# An antibody Fv against prefoldin subunit alpha

Target, prefoldin subunit alpha from a Micrarchaeota archaeon: MKQEEILAHARMYSQQKQAVEKEVEKLSVSLMELRNSVKTVEELEENAGLVPIGGGAFVHADLHKEKVVIPIGSGYAKEYTPKDADKEISKRIELTENALKKMRGELGKIDEQMARLEKEYRALKKE

Starting Fv: VH: EVQLVESGGGLVQPGGSLRLSCAASGFTFSAYAMDWVRQAPGKGLEWVADVDPDDGDAIYNQRFKGRFTLSVDRSKNTLYLQMNSLRAEDTAVYYCARLSDTLFGFFYWGQGTLVTVSS VL: DIQMTQSPSSLSASVGDRVTITCKASQDVGDALAWYQQKPGKAPKLLIYSADSLQTGVPSRFSGSGSGTDFTLTISSLQPEDFATYYCQQLDEFPFTFGQGTKVEIK

The site spans two helical stretches of the target, Q3 to E21 and D111 to K126. Nonpolar residues such as L7, M114 and Y121 lie among charged ones, including E118, K119, R122, K125 and K126. Binder residues are marked VH or VL and numbered sequentially along each chain; unmarked residues are the target's. All structures and binding outcomes here are computed predictions, and none comes from an experiment.

## 1. VL D92R

VL D92, in CDR-L3, only grazes Q3 and K125. The predicted effect of the mutation is positive, and this mutant becomes the running best. The arginine packs against L124 and hydrogen-bonds to its backbone. Longer reach probably helps it find this strongly polar helix's nearby backbone and side-chain surface.

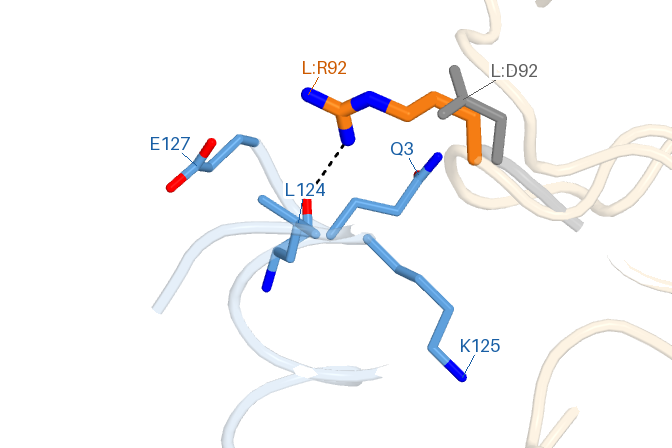
VL D92R near Q3, L124 and K125, with the old side chain gray, the new one orange and target residues blue. Each close-up shows one of several predicted models, with close polar atoms joined by dashes; the text follows the consensus of the predictions, so the two can differ.

## 2. VH F104D, VL S53M and VL L91I

VH F104 rests against Q3, I6, L7 and Y121. VL S53 hydrogen-bonds to R11, and the VL L91 backbone to Y121. Predicted binding is about the same, so the running best stands. VH D104 retains only L7, and both hydrogen bonds disappear. Gains elsewhere, including a bond from VL R92 to Q3, may compensate.

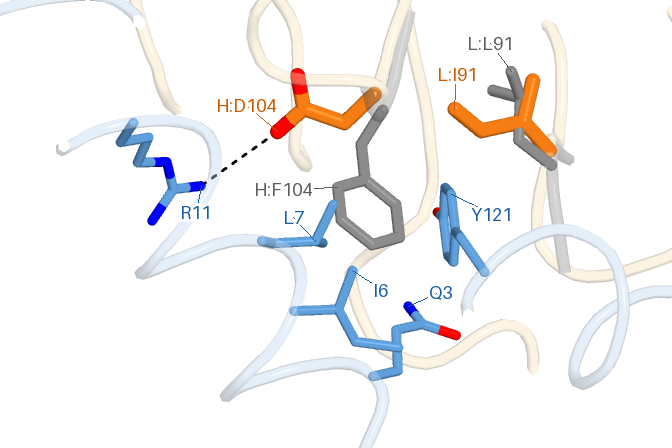
VH F104D and VL L91I with Q3, I6, L7, R11 and Y121.

## 3. VH I59D, VL D31Y and VL F94Q

VH I59 lies against K126, and VL D31 brushes Q3. VL F94 covers K125 and K126 and shares a backbone hydrogen bond with K125. The mutant is predicted to bind far more weakly and is dropped. It cannot be placed reliably, so its contacts are unknown. Losing nonpolar cover for the lysines' hydrocarbon stems is one possible cause.

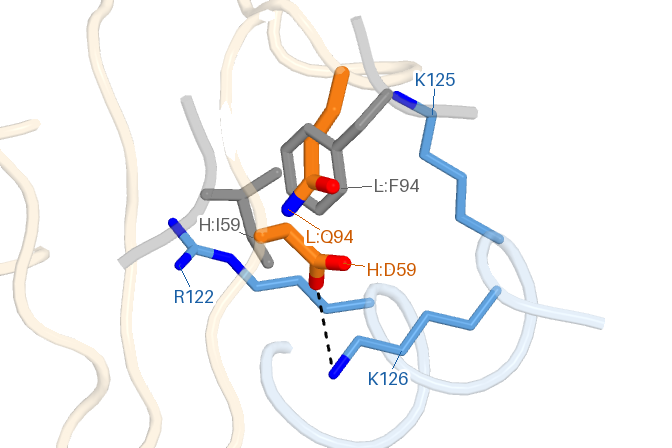
VL F94Q and VH I59D beside R122, K125 and K126.

## 4. VH T102S

VH T102, in CDR-H3, packs against R11. The predicted effect is negative, and threonine stays. Serine merely skims L7, A10 and S14, while VH L99 loses Y121 and VH F104 loses I6. In this pose, the threonine methyl may help seat the loop.

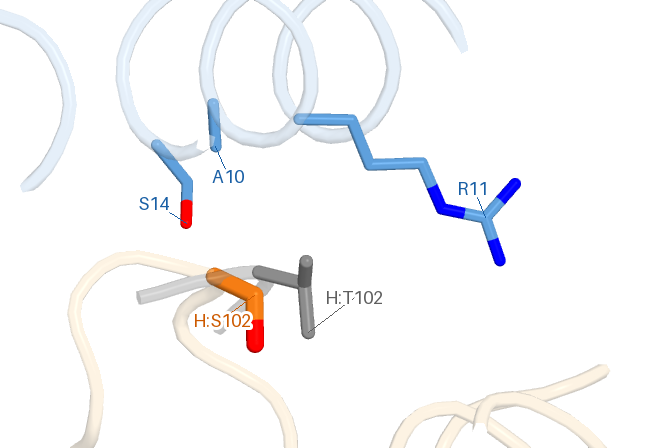
VH T102S with A10, R11 and S14.

## 5. VH D55N, VH D101G and VH F104I

VH D55 forms a salt bridge with K119. VH D101 pairs with K17 and touches S14, while VH F104 covers Q3, I6, L7 and Y121. The predicted effect is neutral, and nothing is kept. Both salt bridges vanish, but VH I104 still reaches L7 and Y121. The bridges may be worth little, since exposed charges are already well solvated.

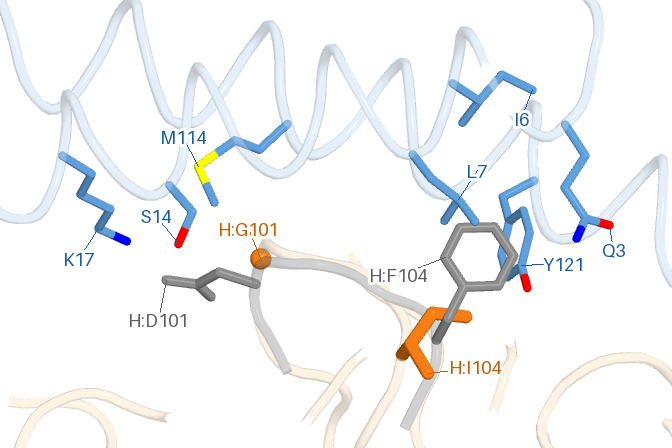
VH F104I and D101G with L7, S14, K17 and Y121.

## 6. VH L103S, VL D31E and VL Y49D

VH L103 nestles against A10, L117 and Y121. VL D31 is marginally in contact with Q3, as framework residue VL Y49 is with L7 and R11. Little changes in predicted binding, and the running best holds. VH S103 keeps Y121 and hydrogen-bonds to E118. VL E31 touches L7 and bonds to Q3 through its backbone, while VL D49 has no lasting contact. Polar gains seem to offset lost packing.

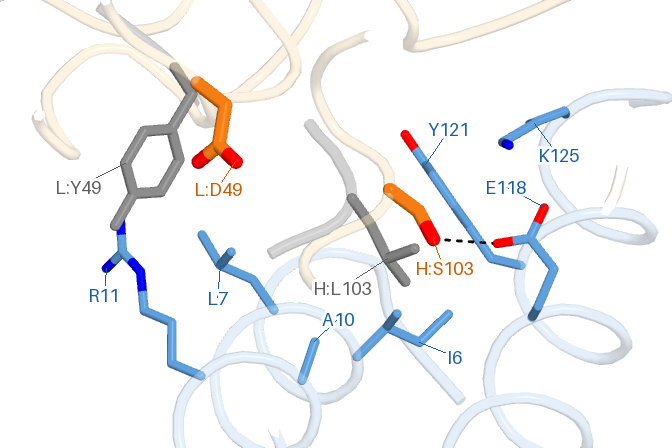
VH L103S and VL Y49D with L7, A10, E118 and Y121.

## 7. VH A33I, VH D101P and VL A32L

VH A33 touches E118, VH D101 contacts S14 and pairs with K17, and VL A32 scarcely reaches Q3. This mutant is predicted to bind more tightly, and all three mutations carry forward. The pose shifts: VH I33 spans E118, K119 and R122, VL L32 meets L7, and VH P101 grazes M114. Larger aliphatic groups plausibly fill gaps while proline stiffens CDR-H3, though their contributions cannot be separated.

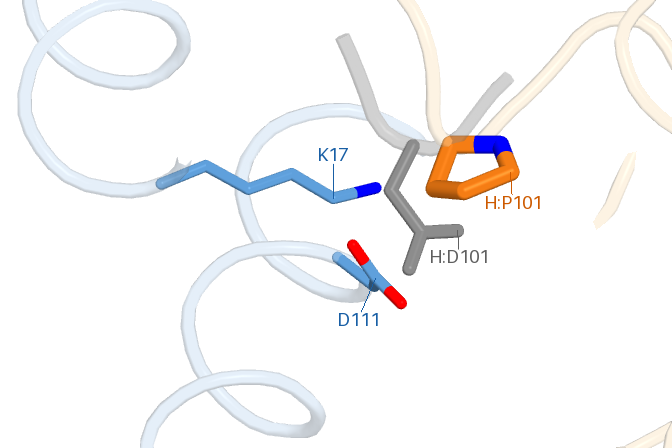
VH D101P with K17 and D111, the old binder laid onto the new pose.

## 8. VH D50E

VH D50, in CDR-H2, packs against R122 and forms a salt bridge with it. Weaker binding is predicted, so aspartate remains. Glutamate preserves both interactions, but VL E93 loses its packing and salt bridge with K125. The extra methylene may disturb the neighboring fit.

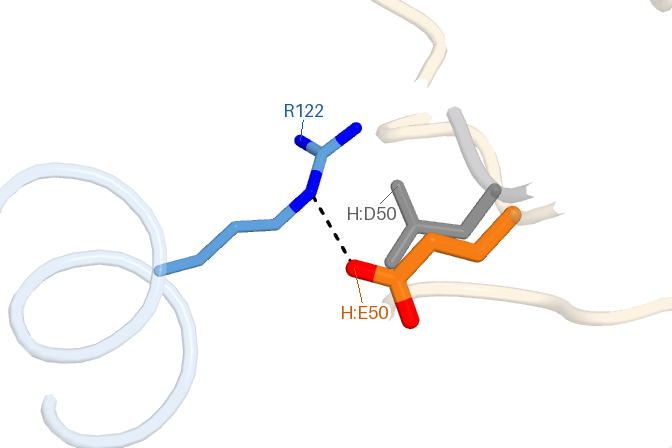
VH D50E beside R122.

## 9. VH I33Y, VH L99K and VH L103Y

VH I33 covers E118, K119 and R122. VH L99 leans on E118, and VH L103 now only brushes A10 and E118. The predicted effect is strongly negative, and the mutant is discarded. VH Y33 misses K119, VH Y103 packs against E118 and Y121, and VH K99 sits near the like-charged R122. The new rings may crowd the site and leave the lysine poorly placed.

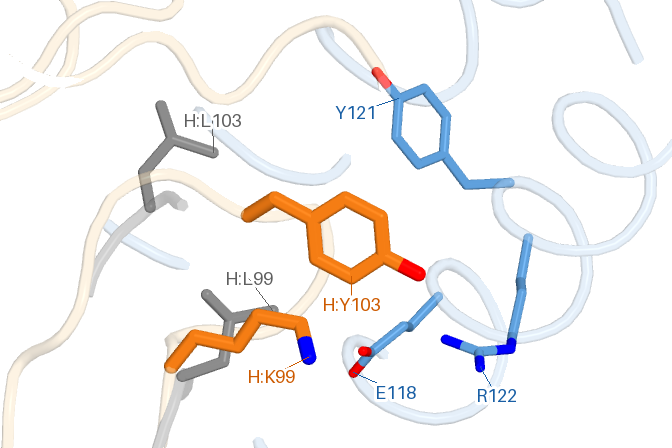
VH L103Y and L99K with E118, Y121 and R122, the old binder laid onto the new pose.

## 10. VH I33A, VH T102L and VL R92N

VH I33 lies across E118, K119 and R122, and VH T102 lightly touches M114 and E118. VL R92 makes a backbone hydrogen bond with Y121 and sits near the like-charged K125. Predicted binding is much weaker, leaving the running best in place. No dependable pose emerges. Shortening VH 33 and VL 92 could remove useful contacts, and leucine may be too large at VH 102, but no cause is isolated.

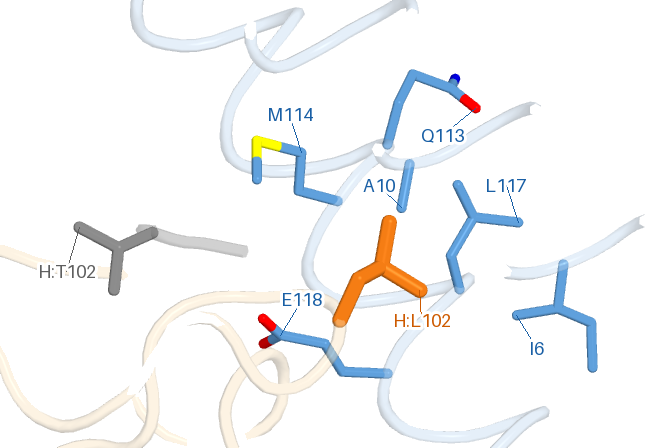
VH T102L near M114, L117 and E118, the mutant laid onto the earlier design's pose.

## 11. VH L99K, VH T102S and VL F94Y

VH L99 packs against E118, VH T102 skims M114 and E118, and VL F94 rests on R122 and K125. Together the mutations have a positive predicted effect and give a new running best. VH K99 forms a salt bridge with E118, VH S102 settles against M114 and E118, and VL Y94 keeps K125. VL R92 also pairs with E4.

Both VH mutations appeared earlier in mutants predicted to bind more weakly. Context probably matters: the serine now faces a different surface, and the lysine has no added tyrosines at VH 33 and 103.

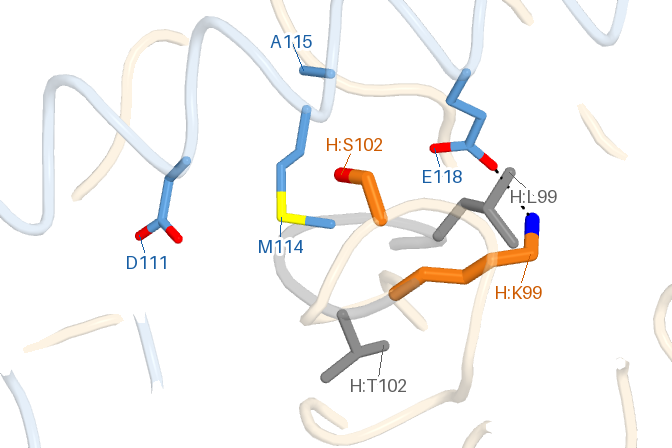
VH T102S and L99K with M114, A115 and E118.

## 12. VH K99Y

VH K99 holds the salt bridge to E118. The mutant is predicted to bind more weakly, and lysine is retained. Tyrosine packs against E118 but cannot complement its charge. This single mutation supports the inference that the ion pair matters.

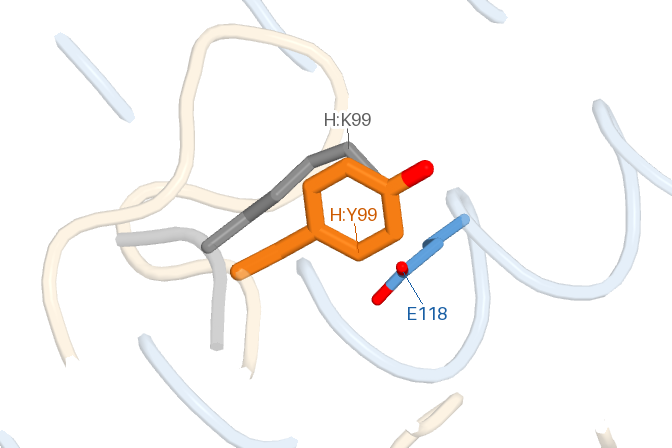
VH K99Y beside E118.

## 13. VH D57N, VH I59K and VL L32I

VH D57 pairs with R122 and K126, and its backbone bonds to R122. VH I59 packs against the same residues, and VL L32 against L7. The prediction is essentially unchanged, as is the running best. VH N57 hydrogen-bonds to R122, VH K59 touches R122 and bonds to the K125 backbone, and VL I32 keeps L7. Hydrogen bonds apparently can replace these salt bridges.

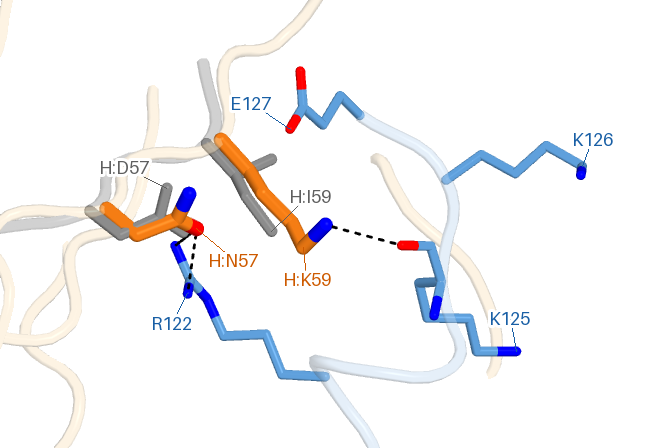
VH I59K and D57N with R122, K125 and K126.

## 14. VH Y32M, VH D57Y and VH I59Y

VH Y32 lies on D111 and A115, while VH D57 pairs with R122 and K126 and VH I59 packs against them. Again the predicted effect is neutral, and the mutations are left behind. VH M32 preserves the tyrosine's contacts. VH Y57 leans on K126, and VH Y59 covers R122, K125 and K126, adding hydrogen bonds to the target backbone. Packing may balance the lost charge pairing.

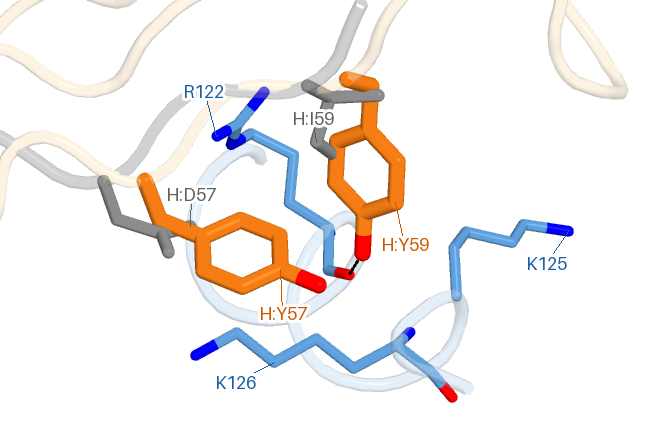
VH I59Y and D57Y with R122, K125 and K126.

## 15. VH I33M, VH F104Y and VL E93D

VH I33 contacts E118, K119 and R122. VH F104 now covers A10, R11, S14 and M114, and VL E93 packs and pairs with K125. The mutant is predicted to bind about as tightly and is not adopted. VH M33 reaches the same residues, VH Y104 exchanges packing on R11 for a bond to its backbone, and VL D93 keeps the salt bridge. Similar chemistry probably explains the tolerance.

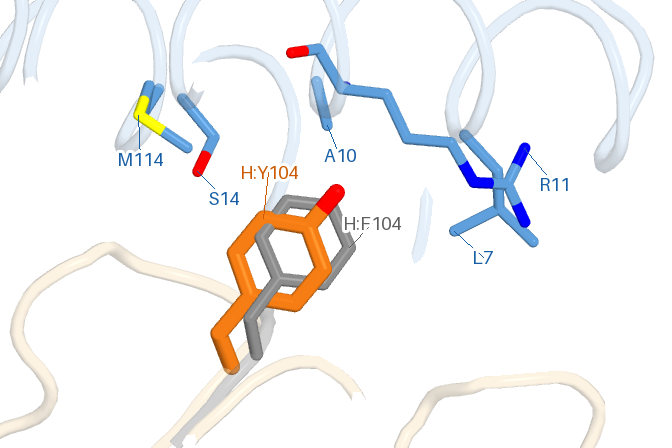
VH F104Y with A10, R11, S14 and M114.

## 16. VH Y32F

VH Y32, in CDR-H1, packs against D111 and A115. Removing its hydroxyl has no appreciable predicted effect, and tyrosine stays. Phenylalanine keeps both contacts and adds E112, suggesting that the hydroxyl is dispensable here.

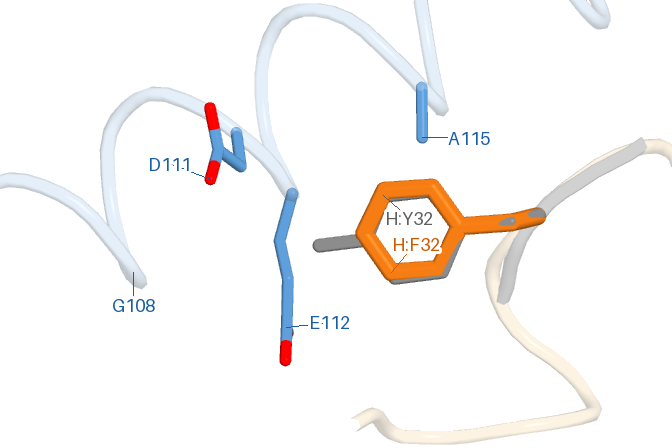
VH Y32F with D111, E112 and A115.

## What the predictions favor

The best design overall is mutant 11, which has a confidently modelled interface and is predicted to bind far more tightly than the starting Fv. It carries VH A33I, L99K, D101P and T102S, with VL A32L, D92R and F94Y.

Final Fv: VH: EVQLVESGGGLVQPGGSLRLSCAASGFTFSAYIMDWVRQAPGKGLEWVADVDPDDGDAIYNQRFKGRFTLSVDRSKNTLYLQMNSLRAEDTAVYYCARKSPSLFGFFYWGQGTLVTVSS VL: DIQMTQSPSSLSASVGDRVTITCKASQDVGDLLAWYQQKPGKAPKLLIYSADSLQTGVPSRFSGSGSGTDFTLTISSLQPEDFATYYCQQLREYPFTFGQGTKVEIK

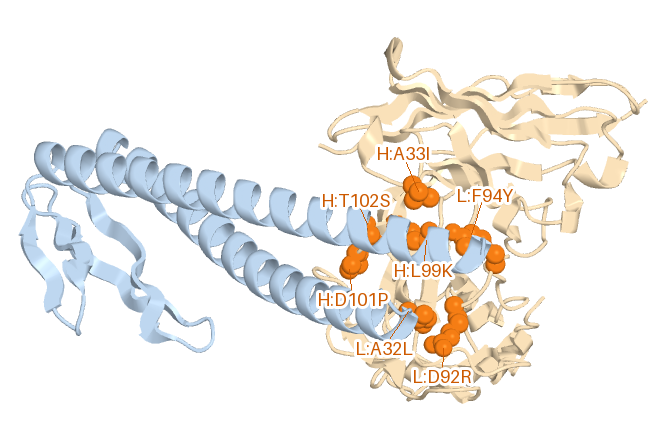
The final complex, with the target pale blue, the binder pale orange and side chains that differ from the start as orange spheres.

The predictions favor well-placed charges: lysine at VH 99 for E118, aspartate at VH 50 for R122, and arginine at VL 92, within reach of E4. These have the clearest support from single mutations. VH D52 and VL E93 add pairings with K119 and K125.

Packing supplies much of the rest. Isoleucine or methionine at VH 33 covers E118, K119 and R122, a branched aliphatic residue at VL 32 meets L7, and an aromatic ring at VL 94 lies on K125. In CDR-H3, compact VH P101 and S102 sit against M114, while VH L103 and F104 span the two helical stretches. VH 32, 57 and 59 accept several chemistries.

Avoid glutamate at VH 50 and tyrosine at VH 99. Treat alanine or tyrosine at VH 33, leucine at VH 102, and polar replacements of both VH I59 and the VL 94 ring with caution, although these were seen only alongside other mutations. Judge each side chain in its current pose, because the same mutation can fare differently once its neighbors change.